# Varying a minibinder against a DUF2846 domain-containing protein

The target is a DUF2846 domain-containing protein from Gammaproteobacteria.

Target sequence: MTPKHYSLILALTGLISSCALPPIPSPTDNTAIIKLYAQPGRSLMADKLDYNWVNDGRYFEVTEGEHRLSLIFQYDATETTGLFSNNSSNITCIITLNAHFEPNKIYTLEARPLINRSQLLLTHNNQTKVLDSSQVNSNCMPY

Starting binder: DLKELEKLLESLITRKEFEKKLKKIAKKHGIKLVRIEKTHERENYYEVDVILKAPKGIDLSDIGYHSKSDGTYTYYVPLLKD

The predicted pose of the binder on its target:
């Protein structure tokens, strides 16, 4: 009588699915998707949509119309000589944007640093523009 | 004043229009345009380093996004593709 080592194909247990994030939703007849981008080494995350905390910092999903977006932008200013100390490493900006969005569209927001402020670029339909200062407010602090 | 330079450095326009406006503003204030160097490519725009040297008495430290070395200012400016 031989006790069987069932070297089962329980290597099939290696079928455990990866812990991948869900895909960013597509826009619909009622919604737009706003993707976020920052240059490598920087970070741009969704914070609040219309004063409510978002669940996924990678994007905004909005209905048609006017919305208030709050974002957190982080970048390294260690080597710049702006208004921060020479050795300040990380800057965190809270950016707010008021803008109108159309449904069935994908937009991309990109943040770029300015001295003590942030600049937002909005891209859709392969056209990029700088959002006007009347739409954008930013507060930046070293940390 | 230098508000027109600040506004130009924060704009998104073509390189040709940017250089035209920059040369006019720089001449007005005695600022030397040392060079413009392309650094990064994006899908719809690209970035350049704009190296400026300010004359004595002109302080560019409060405008634009830049670094400073050896009395020159390097500004990081996006430009529209043709």
């Amino acid at each position: 009588m031989t006790p069987k080592h069932y070297s089962l194909i329980l290597a099939l247990t290696g079928l455990i699915s990866s812990c991948a994030l869900p895909p960013i939703p597509s826009p619909t007849d009622n919604t737009a998707i706003i993707k976020l981008y920052a240059q490598p080494g920087r970070s741009l995350m969704a914070d609040k949509l219309d004063y409510n905390w978002v669940n996924d910092g990678r994007y905004f999903e909005v209905t048609e119309g006017e919305h208030r977006l709050s974002l957190i932008f982080q970048y390294d200013a260690t080597e710049t000589t702006g208004l921060f100390s020479n050795n300040s490493s990380n800057i965190t900006c809270i950016i707010t944007l008021n803008a109108h969005f159309e449904p069935n569209k994908i937009y991309t927001l990109e943040a770029r640093p300015l001295i003590n402020r942030s600049q937002l670029l909005l891209t859709h339909n392969n056209q990029t523009k700088v959002l006007d200062s009347s739409q954008v407010n930013s507060n930046c602090m070293p940390y | 004043d230098l508000k027109e330079l600040e506004k130009l450095l924060e704009s998104l326009i073509t390189r040709k229009e940017f250089e035209k406006k920059l040369k006019k503003i720089a001449k007005k204030h005695g600022i030397k345009l040392v060079r413009i160097e392309k650094t990064h490519e994006r899908e719809n725009y690209y970035e350049v380093d704009v190296i400026l040297k300010a004359p004595k008495g002109i302080d560019l430290s409060d405008i634009g996004y830049h670094s400073k070395s050896d009395g020159t200012y390097t500004y990081y400016v996006p430009l529209l593709k043709d």

Every structure and outcome here is computed rather than measured, and real binding may differ.

## p.Glu47Phe, p.His66Pro and p.Ser67Asn

In the binder's strands, Glu47 forms a salt bridge with target Arg112, His66 rests on target Ile115, and Ser67 grazes target Glu79 and Thr81. What do these changes do to affinity?

Prediction: They raise it greatly, and this variant becomes the current lead.

Phe47 packs against target Glu110, Pro66 makes a backbone hydrogen bond to target Thr78, and Asn67 touches only lightly. Binder Leu9 gains a backbone bond to target Arg112, while binder Glu6 loses its salt bridge to target Arg117. No single change can take the credit.

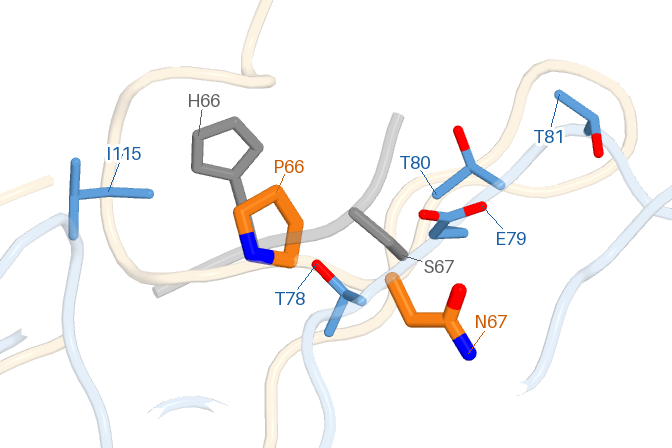
p.Ser67Asn and p.His66Pro, with old side chains gray, new ones orange, and target Thr78 to Thr81 and Ile115 blue. Throughout, dashed lines are the polar contacts of just the one model drawn; only those that persist from model to model count as bonds in the text.

## p.Arg42Tyr, p.Glu43Arg and p.Asn67Leu

Binder loop residue Arg42 contacts target Tyr37 and Ala38 and pairs with Glu110. Binder Glu43 brushes target Asn126, and binder Asn67 skims target Thr78 to Thr80. These changes would impair recognition: true?

Prediction: True, and severely. The lead stands.

The variant cannot be placed reliably on the target. Losing the positive charge facing target Glu110 is a plausible cause.

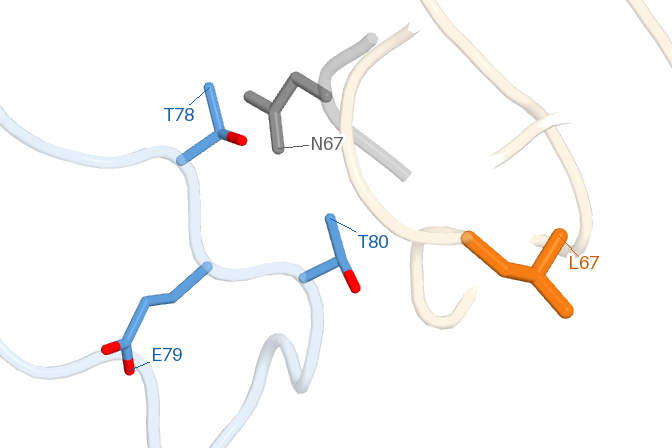
p.Asn67Leu, laid onto the earlier pose, beside target Thr78 to Thr80.

## p.Tyr76Gln

Binder Tyr76, in strand 4, packs against target Gln39 and makes a backbone bond to target Arg112. Should we expect glutamine to leave binding intact, or change it?

Prediction: Change it, for the worse. Tyrosine stays.

Gln76 keeps the backbone bond and hydrogen-bonds to target Gln39 and Arg42. However, binder Tyr65 loses packing on target Tyr75 and Pro113, which may outweigh the new bonds.

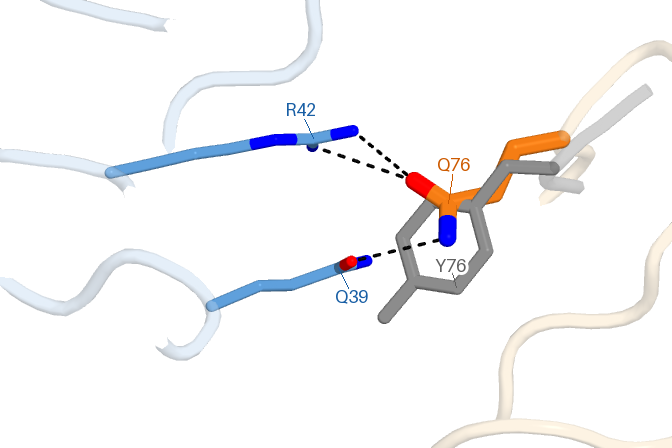
p.Tyr76Gln with target Gln39 and Arg42.

## p.Leu9Thr, p.Ser11Val and p.Lys68His

Binder Leu9, in helix 1, bonds through the backbone to target Arg112. In the binder's loops, Ser11 has no lasting contact and Lys68 leans on target Thr80. Does this variant outperform the current lead?

Prediction: No, it underperforms and is set aside.

Thr9 hydrogen-bonds to target Arg112, Val11 grazes target Val130, and His68 loses contact. Binder Glu10 lets go of target Leu114, Arg117 and Gln119, probably a costly loss.

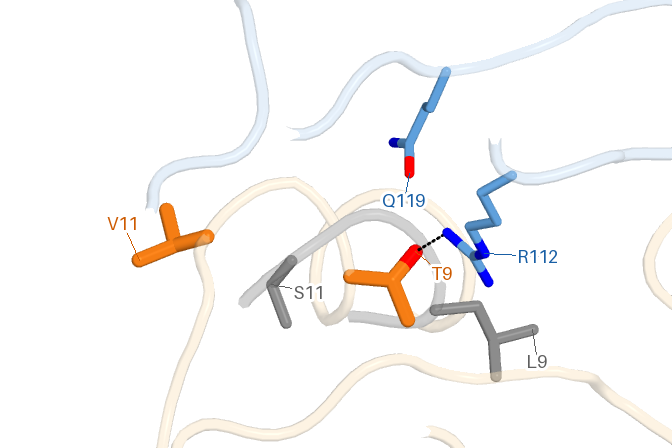
p.Leu9Thr and p.Ser11Val with target Arg112 and Gln119, the old binder laid onto the new pose.

## p.Ser61Thr, p.Tyr65Phe and p.Pro66His

Binder Ser61 brushes target Ile115. In strand 3, binder Tyr65 nestles among target Tyr75, Thr78 and Pro113 to Ile115 and bonds to the target backbone, while binder Pro66 bonds to target Thr78. Do these changes hurt binding?

Prediction: Yes, badly. None is kept.

Thr61 and Phe65 now meet target Thr81, and His66 contacts target Thr78 and Glu79. Position 65 has left its hydrophobic patch, suggesting that this part of the binder has shifted.

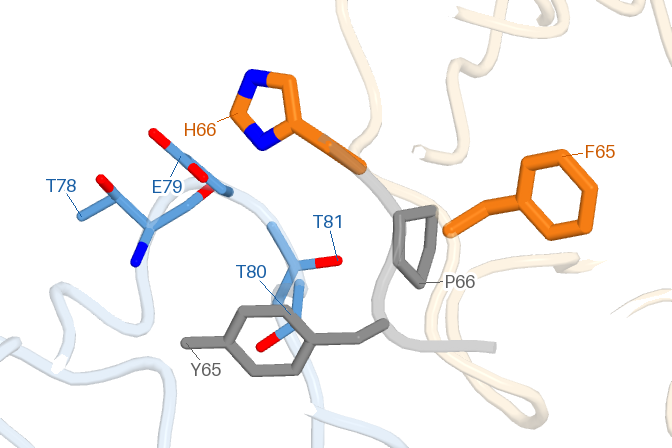
p.Tyr65Phe and p.Pro66His with target Thr78 to Thr81, the old binder laid onto the new pose.

## p.Ser69Lys

Binder Ser69 sits in a loop without lasting target contact. Does the binder attach better with lysine here?

Prediction: No, it attaches less well. Serine remains.

Lys69 finds no partner either, and binder Tyr45 stops packing on target Glu110. The contacts offer no clear explanation.

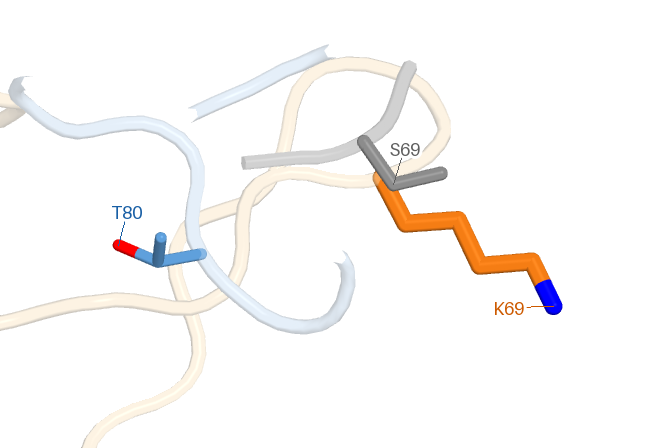
p.Ser69Lys with target Thr80.

## p.Leu9Met, p.Leu12Gln and p.Phe47Leu

Binder Leu9 makes its backbone bond to target Arg112, binder loop residue Leu12 lies on target Thr128, Lys129 and Val130, and binder Phe47 covers target Glu110. What happens to affinity?

Prediction: It falls sharply, so the lead is unchanged.

No dependable binding arrangement emerges. Putting a polar amide in place of Leu12 and shrinking Phe47 could each weaken packing.

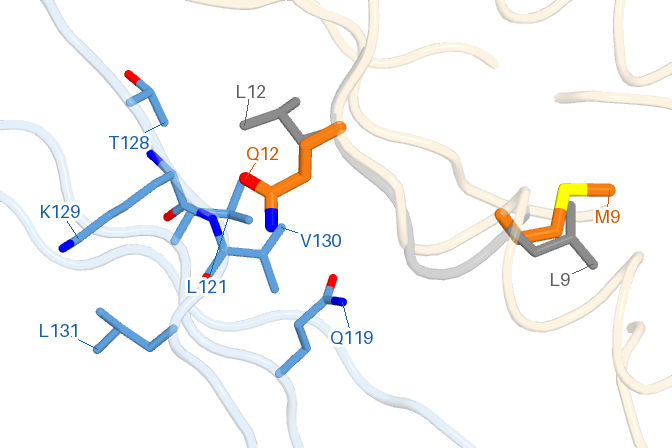
p.Leu12Gln and p.Leu9Met, laid onto the earlier pose, with target Gln119, Leu121 and Thr128 to Leu131.

## p.Lys68Glu

Binder Lys68 rests against target Thr80. Reversing its charge would impair recognition: true?

Prediction: True, and by a large margin. Lysine stays.

Glu68 only grazes target Thr81. The shorter acid may pack less well, or be repelled by target Glu79.

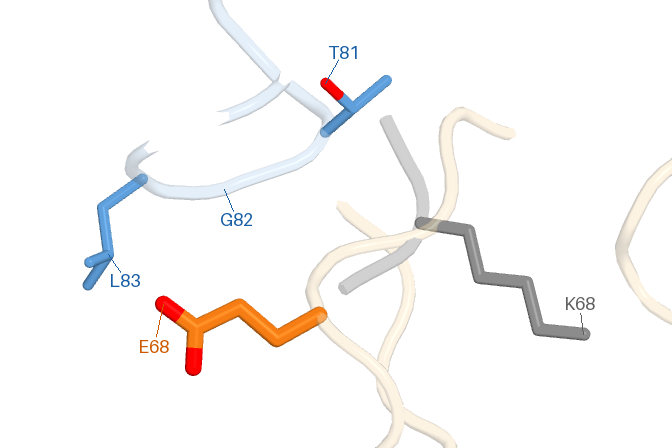
p.Lys68Glu with target Thr81 to Leu83, the old binder laid onto the new pose.

## p.Phe47Val

Binder Phe47, in strand 2, packs against target Glu110. Should we expect valine to leave binding intact?

Prediction: No, binding becomes far worse. Phenylalanine is retained.

The binder's position becomes uncertain. Valine suits strands, but is probably too short to reach the surface the ring covers.

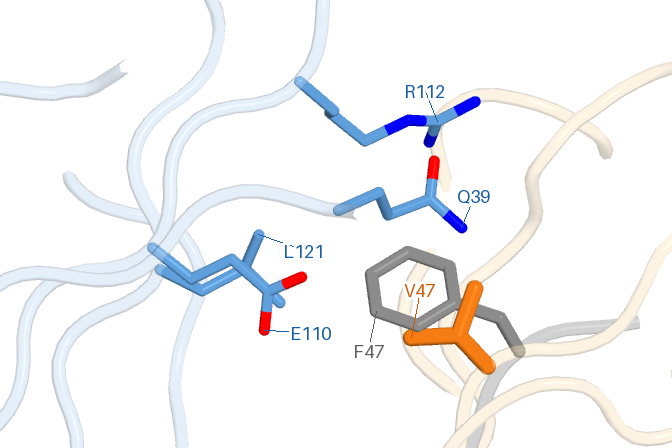
p.Phe47Val with target Gln39, Glu110, Arg112 and Leu121.

## p.His40Phe, p.Tyr65Trp and p.Lys68Glu

Binder His40, in strand 1, lies on target Pro40. Binder Tyr65 occupies the patch around target Tyr75 and Pro113, and binder Lys68 meets target Thr80. Does this variant outperform the current lead?

Prediction: No, it underperforms and is dropped.

Phe40 keeps target Pro40, Trp65 packs on target Thr80 and Pro113 to Ile115, and Glu68 skims target Gly82. The setback is smaller than with p.Lys68Glu alone, so the new rings may partly compensate.

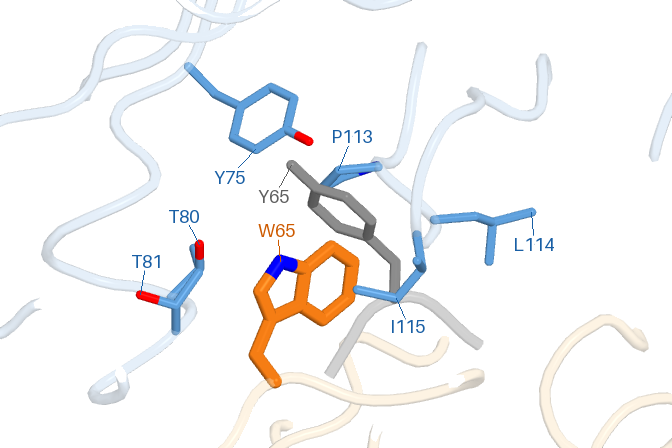
p.Tyr65Trp with target Tyr75, Thr80 and Pro113 to Ile115, the old binder laid onto the new pose.

## p.Glu43Gln, p.Pro66Glu and p.Asn67Ser

Binder Glu43 brushes target Asn126, binder Pro66 makes a backbone bond to target Thr78, and binder Asn67 lightly touches the same stretch. Do these changes hurt binding?

Prediction: Yes, considerably. The lead holds.

Gln43 hydrogen-bonds to target Asn126 and Ser67 packs on target Thr80, but Glu66 loses the backbone bond. Proline's rigidity may help hold this segment in place.

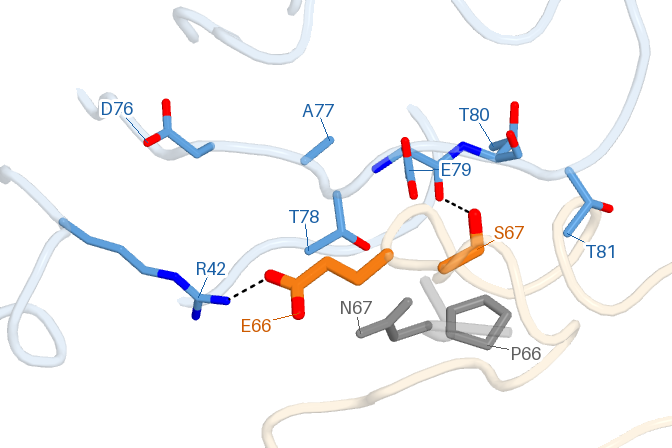
p.Asn67Ser and p.Pro66Glu with target Arg42 and Asp76 to Thr81.

## p.Arg42Phe, p.Asn44Gln and p.Tyr45Asn

Binder Arg42 and Tyr45 both bond to target Glu110, and Tyr45, in strand 2, also packs on target Leu121 and Thr128. Binder Asn44 touches target Asn126. Does this variant attach better?

Prediction: No, far less well. It is discarded.

The model finds no convincing fit, likely because both the arginine and the tyrosine that held target Glu110 are gone.

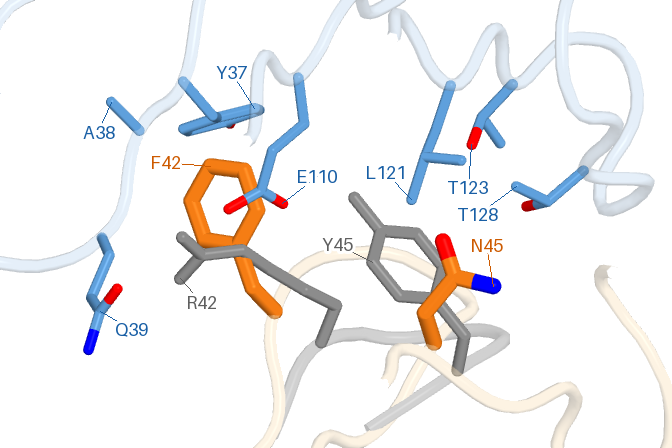
p.Tyr45Asn and p.Arg42Phe, laid onto the earlier pose, with target Tyr37, Glu110, Leu121 and Thr128.

## p.Thr14Pro, p.Tyr65Phe and p.Tyr76Gln

Binder loop residue Thr14 has no lasting contact. Binder Tyr65 packs around target Tyr75 and Pro113 and bonds to the backbone of target Asp76 and Thr78, while binder Tyr76 meets target Gln39 and Arg112. What do these changes do to affinity?

Prediction: They raise it, and all three enter the current lead.

Pro14 stays clear of the target. Phe65, lacking a hydroxyl, packs on target Tyr75, Ala77, Pro113 and Leu114. Gln76 hydrogen-bonds to target Gln39 and keeps its backbone bond. Both Phe65 and Gln76 appeared in earlier setbacks, so context evidently matters, and the source of the gain is unresolved.

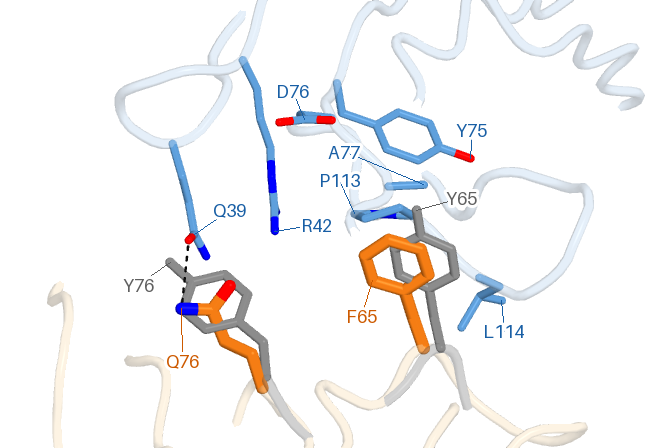
p.Tyr65Phe and p.Tyr76Gln with target Gln39, Arg42, Tyr75, Ala77, Pro113 and Leu114.

## p.Tyr45Arg

Binder Tyr45 hydrogen-bonds to target Glu110 and lies against target Leu121 and Thr128. Arginine would impair recognition: true?

Prediction: True, drastically. Tyrosine stays.

No trustworthy placement remains. Arginine could in principle pair with glutamate, but this site seems to need a ring that packs while presenting its hydroxyl.

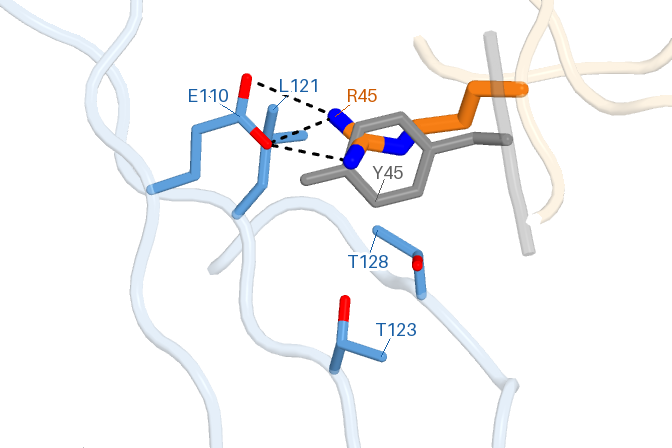
p.Tyr45Arg with target Glu110, Leu121, Thr123 and Thr128.

## p.Arg42His, p.Asn44Ser and p.Phe65Leu

Binder Arg42 pairs with target Glu110, binder Asn44 touches target Asn126, and binder Phe65 fills the patch around target Tyr75 and Pro113. Should we expect binding to survive intact?

Prediction: No, it changes much for the worse. The lead stands.

Ser44 adds a hydrogen bond to target Thr128, but His42 merely packs on target Tyr37 and Leu65 loses steady contact. The missing salt bridge and ring probably both contribute.

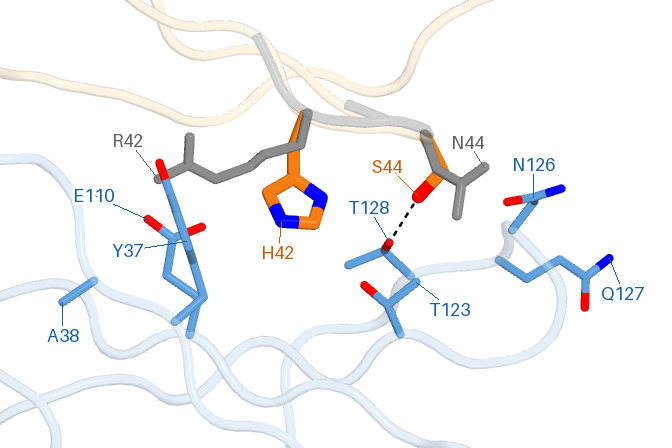
p.Asn44Ser and p.Arg42His with target Tyr37, Glu110, Asn126 and Thr128.

## p.Leu9Gln, p.Asp62Leu and p.Gln76Val

Binder Leu9 and Gln76 make backbone bonds to target Arg112, and Gln76 also bonds to target Gln39. Binder loop residue Asp62 brushes target Ile115. Does this variant outperform the current lead?

Prediction: No, it falls far short and is not kept.

Its placement is unreliable. Valine cannot replace glutamine's side-chain bond, though either of the other changes could also be responsible.

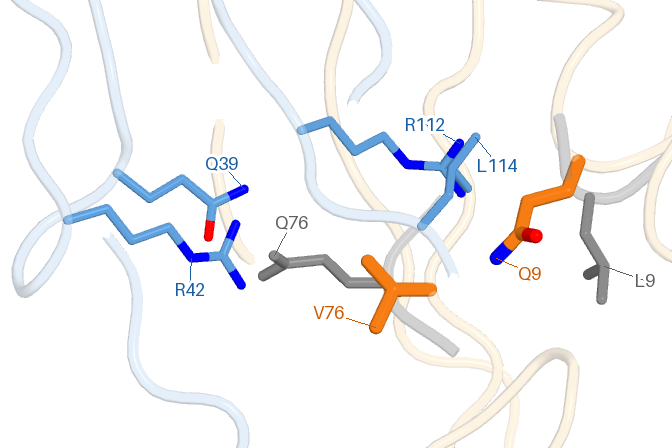
p.Leu9Gln and p.Gln76Val, laid onto the earlier pose, with target Gln39, Arg42, Arg112 and Leu114.

## p.Tyr75Gln

The binder's own Tyr75, in strand 4, has no lasting target contact. Does glutamine here hurt binding?

Prediction: No, it helps, and the change is carried forward.

Gln75 hydrogen-bonds to target Arg112, binder Phe47 trades target Gln39 for Arg112, and binder Glu6 regains target Arg117. The flexible amide likely supplies an acceptor where the arginine can use it.

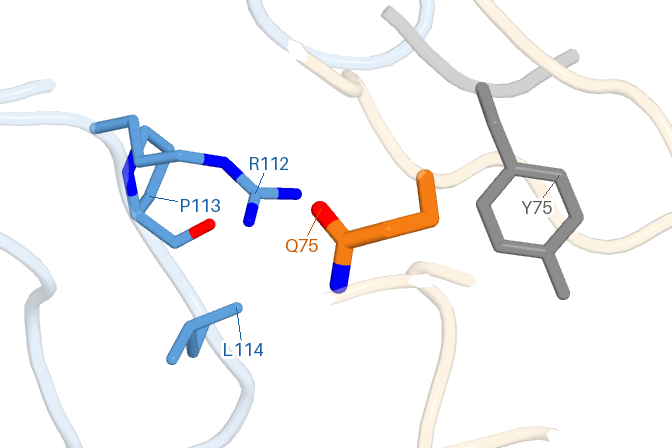
p.Tyr75Gln with target Arg112, Pro113 and Leu114.

## What this target wants from a binder

That last variant is the best overall, predicted to bind far better than the start and with a confidently modelled interface. It carries p.Thr14Pro, p.Glu47Phe, p.Tyr65Phe, p.His66Pro, p.Ser67Asn, p.Tyr75Gln and p.Tyr76Gln.

Final binder: DLKELEKLLESLIPRKEFEKKLKKIAKKHGIKLVRIEKTHERENYYFVDVILKAPKGIDLSDIGFPNKSDGTYTQQVPLLKD

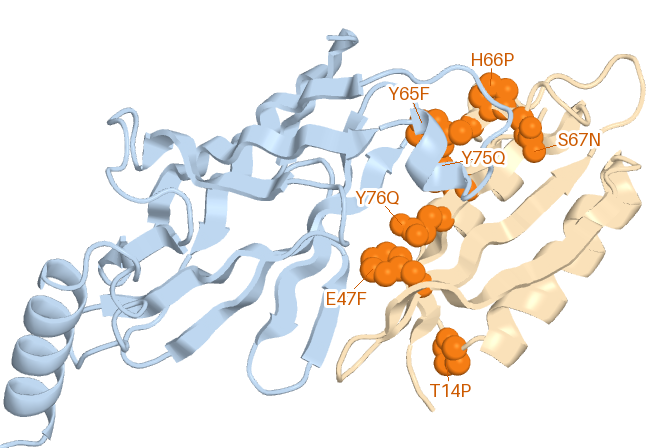
The final complex, target pale blue and binder pale orange, with side chains that differ from the start as orange spheres.

The predictions favor surrounding target Glu110 with a positive charge at binder position 42, tyrosine at 45 and phenylalanine at 47. At target Arg112, they favor glutamine at binder position 75 and backbone bonds from 9 and 76, with binder Pro78 packed alongside. Binder position 65 suits an aromatic ring against target Pro113 to Ile115. The acidic binder residues Glu6 and Glu10 pair with target Arg117, and hydrophobic binder Leu12 covers target Thr128 to Val130.

The predictions argue against valine at binder position 47, arginine at 45, glutamate at 68 and lysine at 69. Replacing binder Leu9, Arg42 or Pro66 also looks unfavorable, though each was replaced only alongside other changes. Extra hydrogen bonds seem a poor trade when existing packing or salt bridges are lost.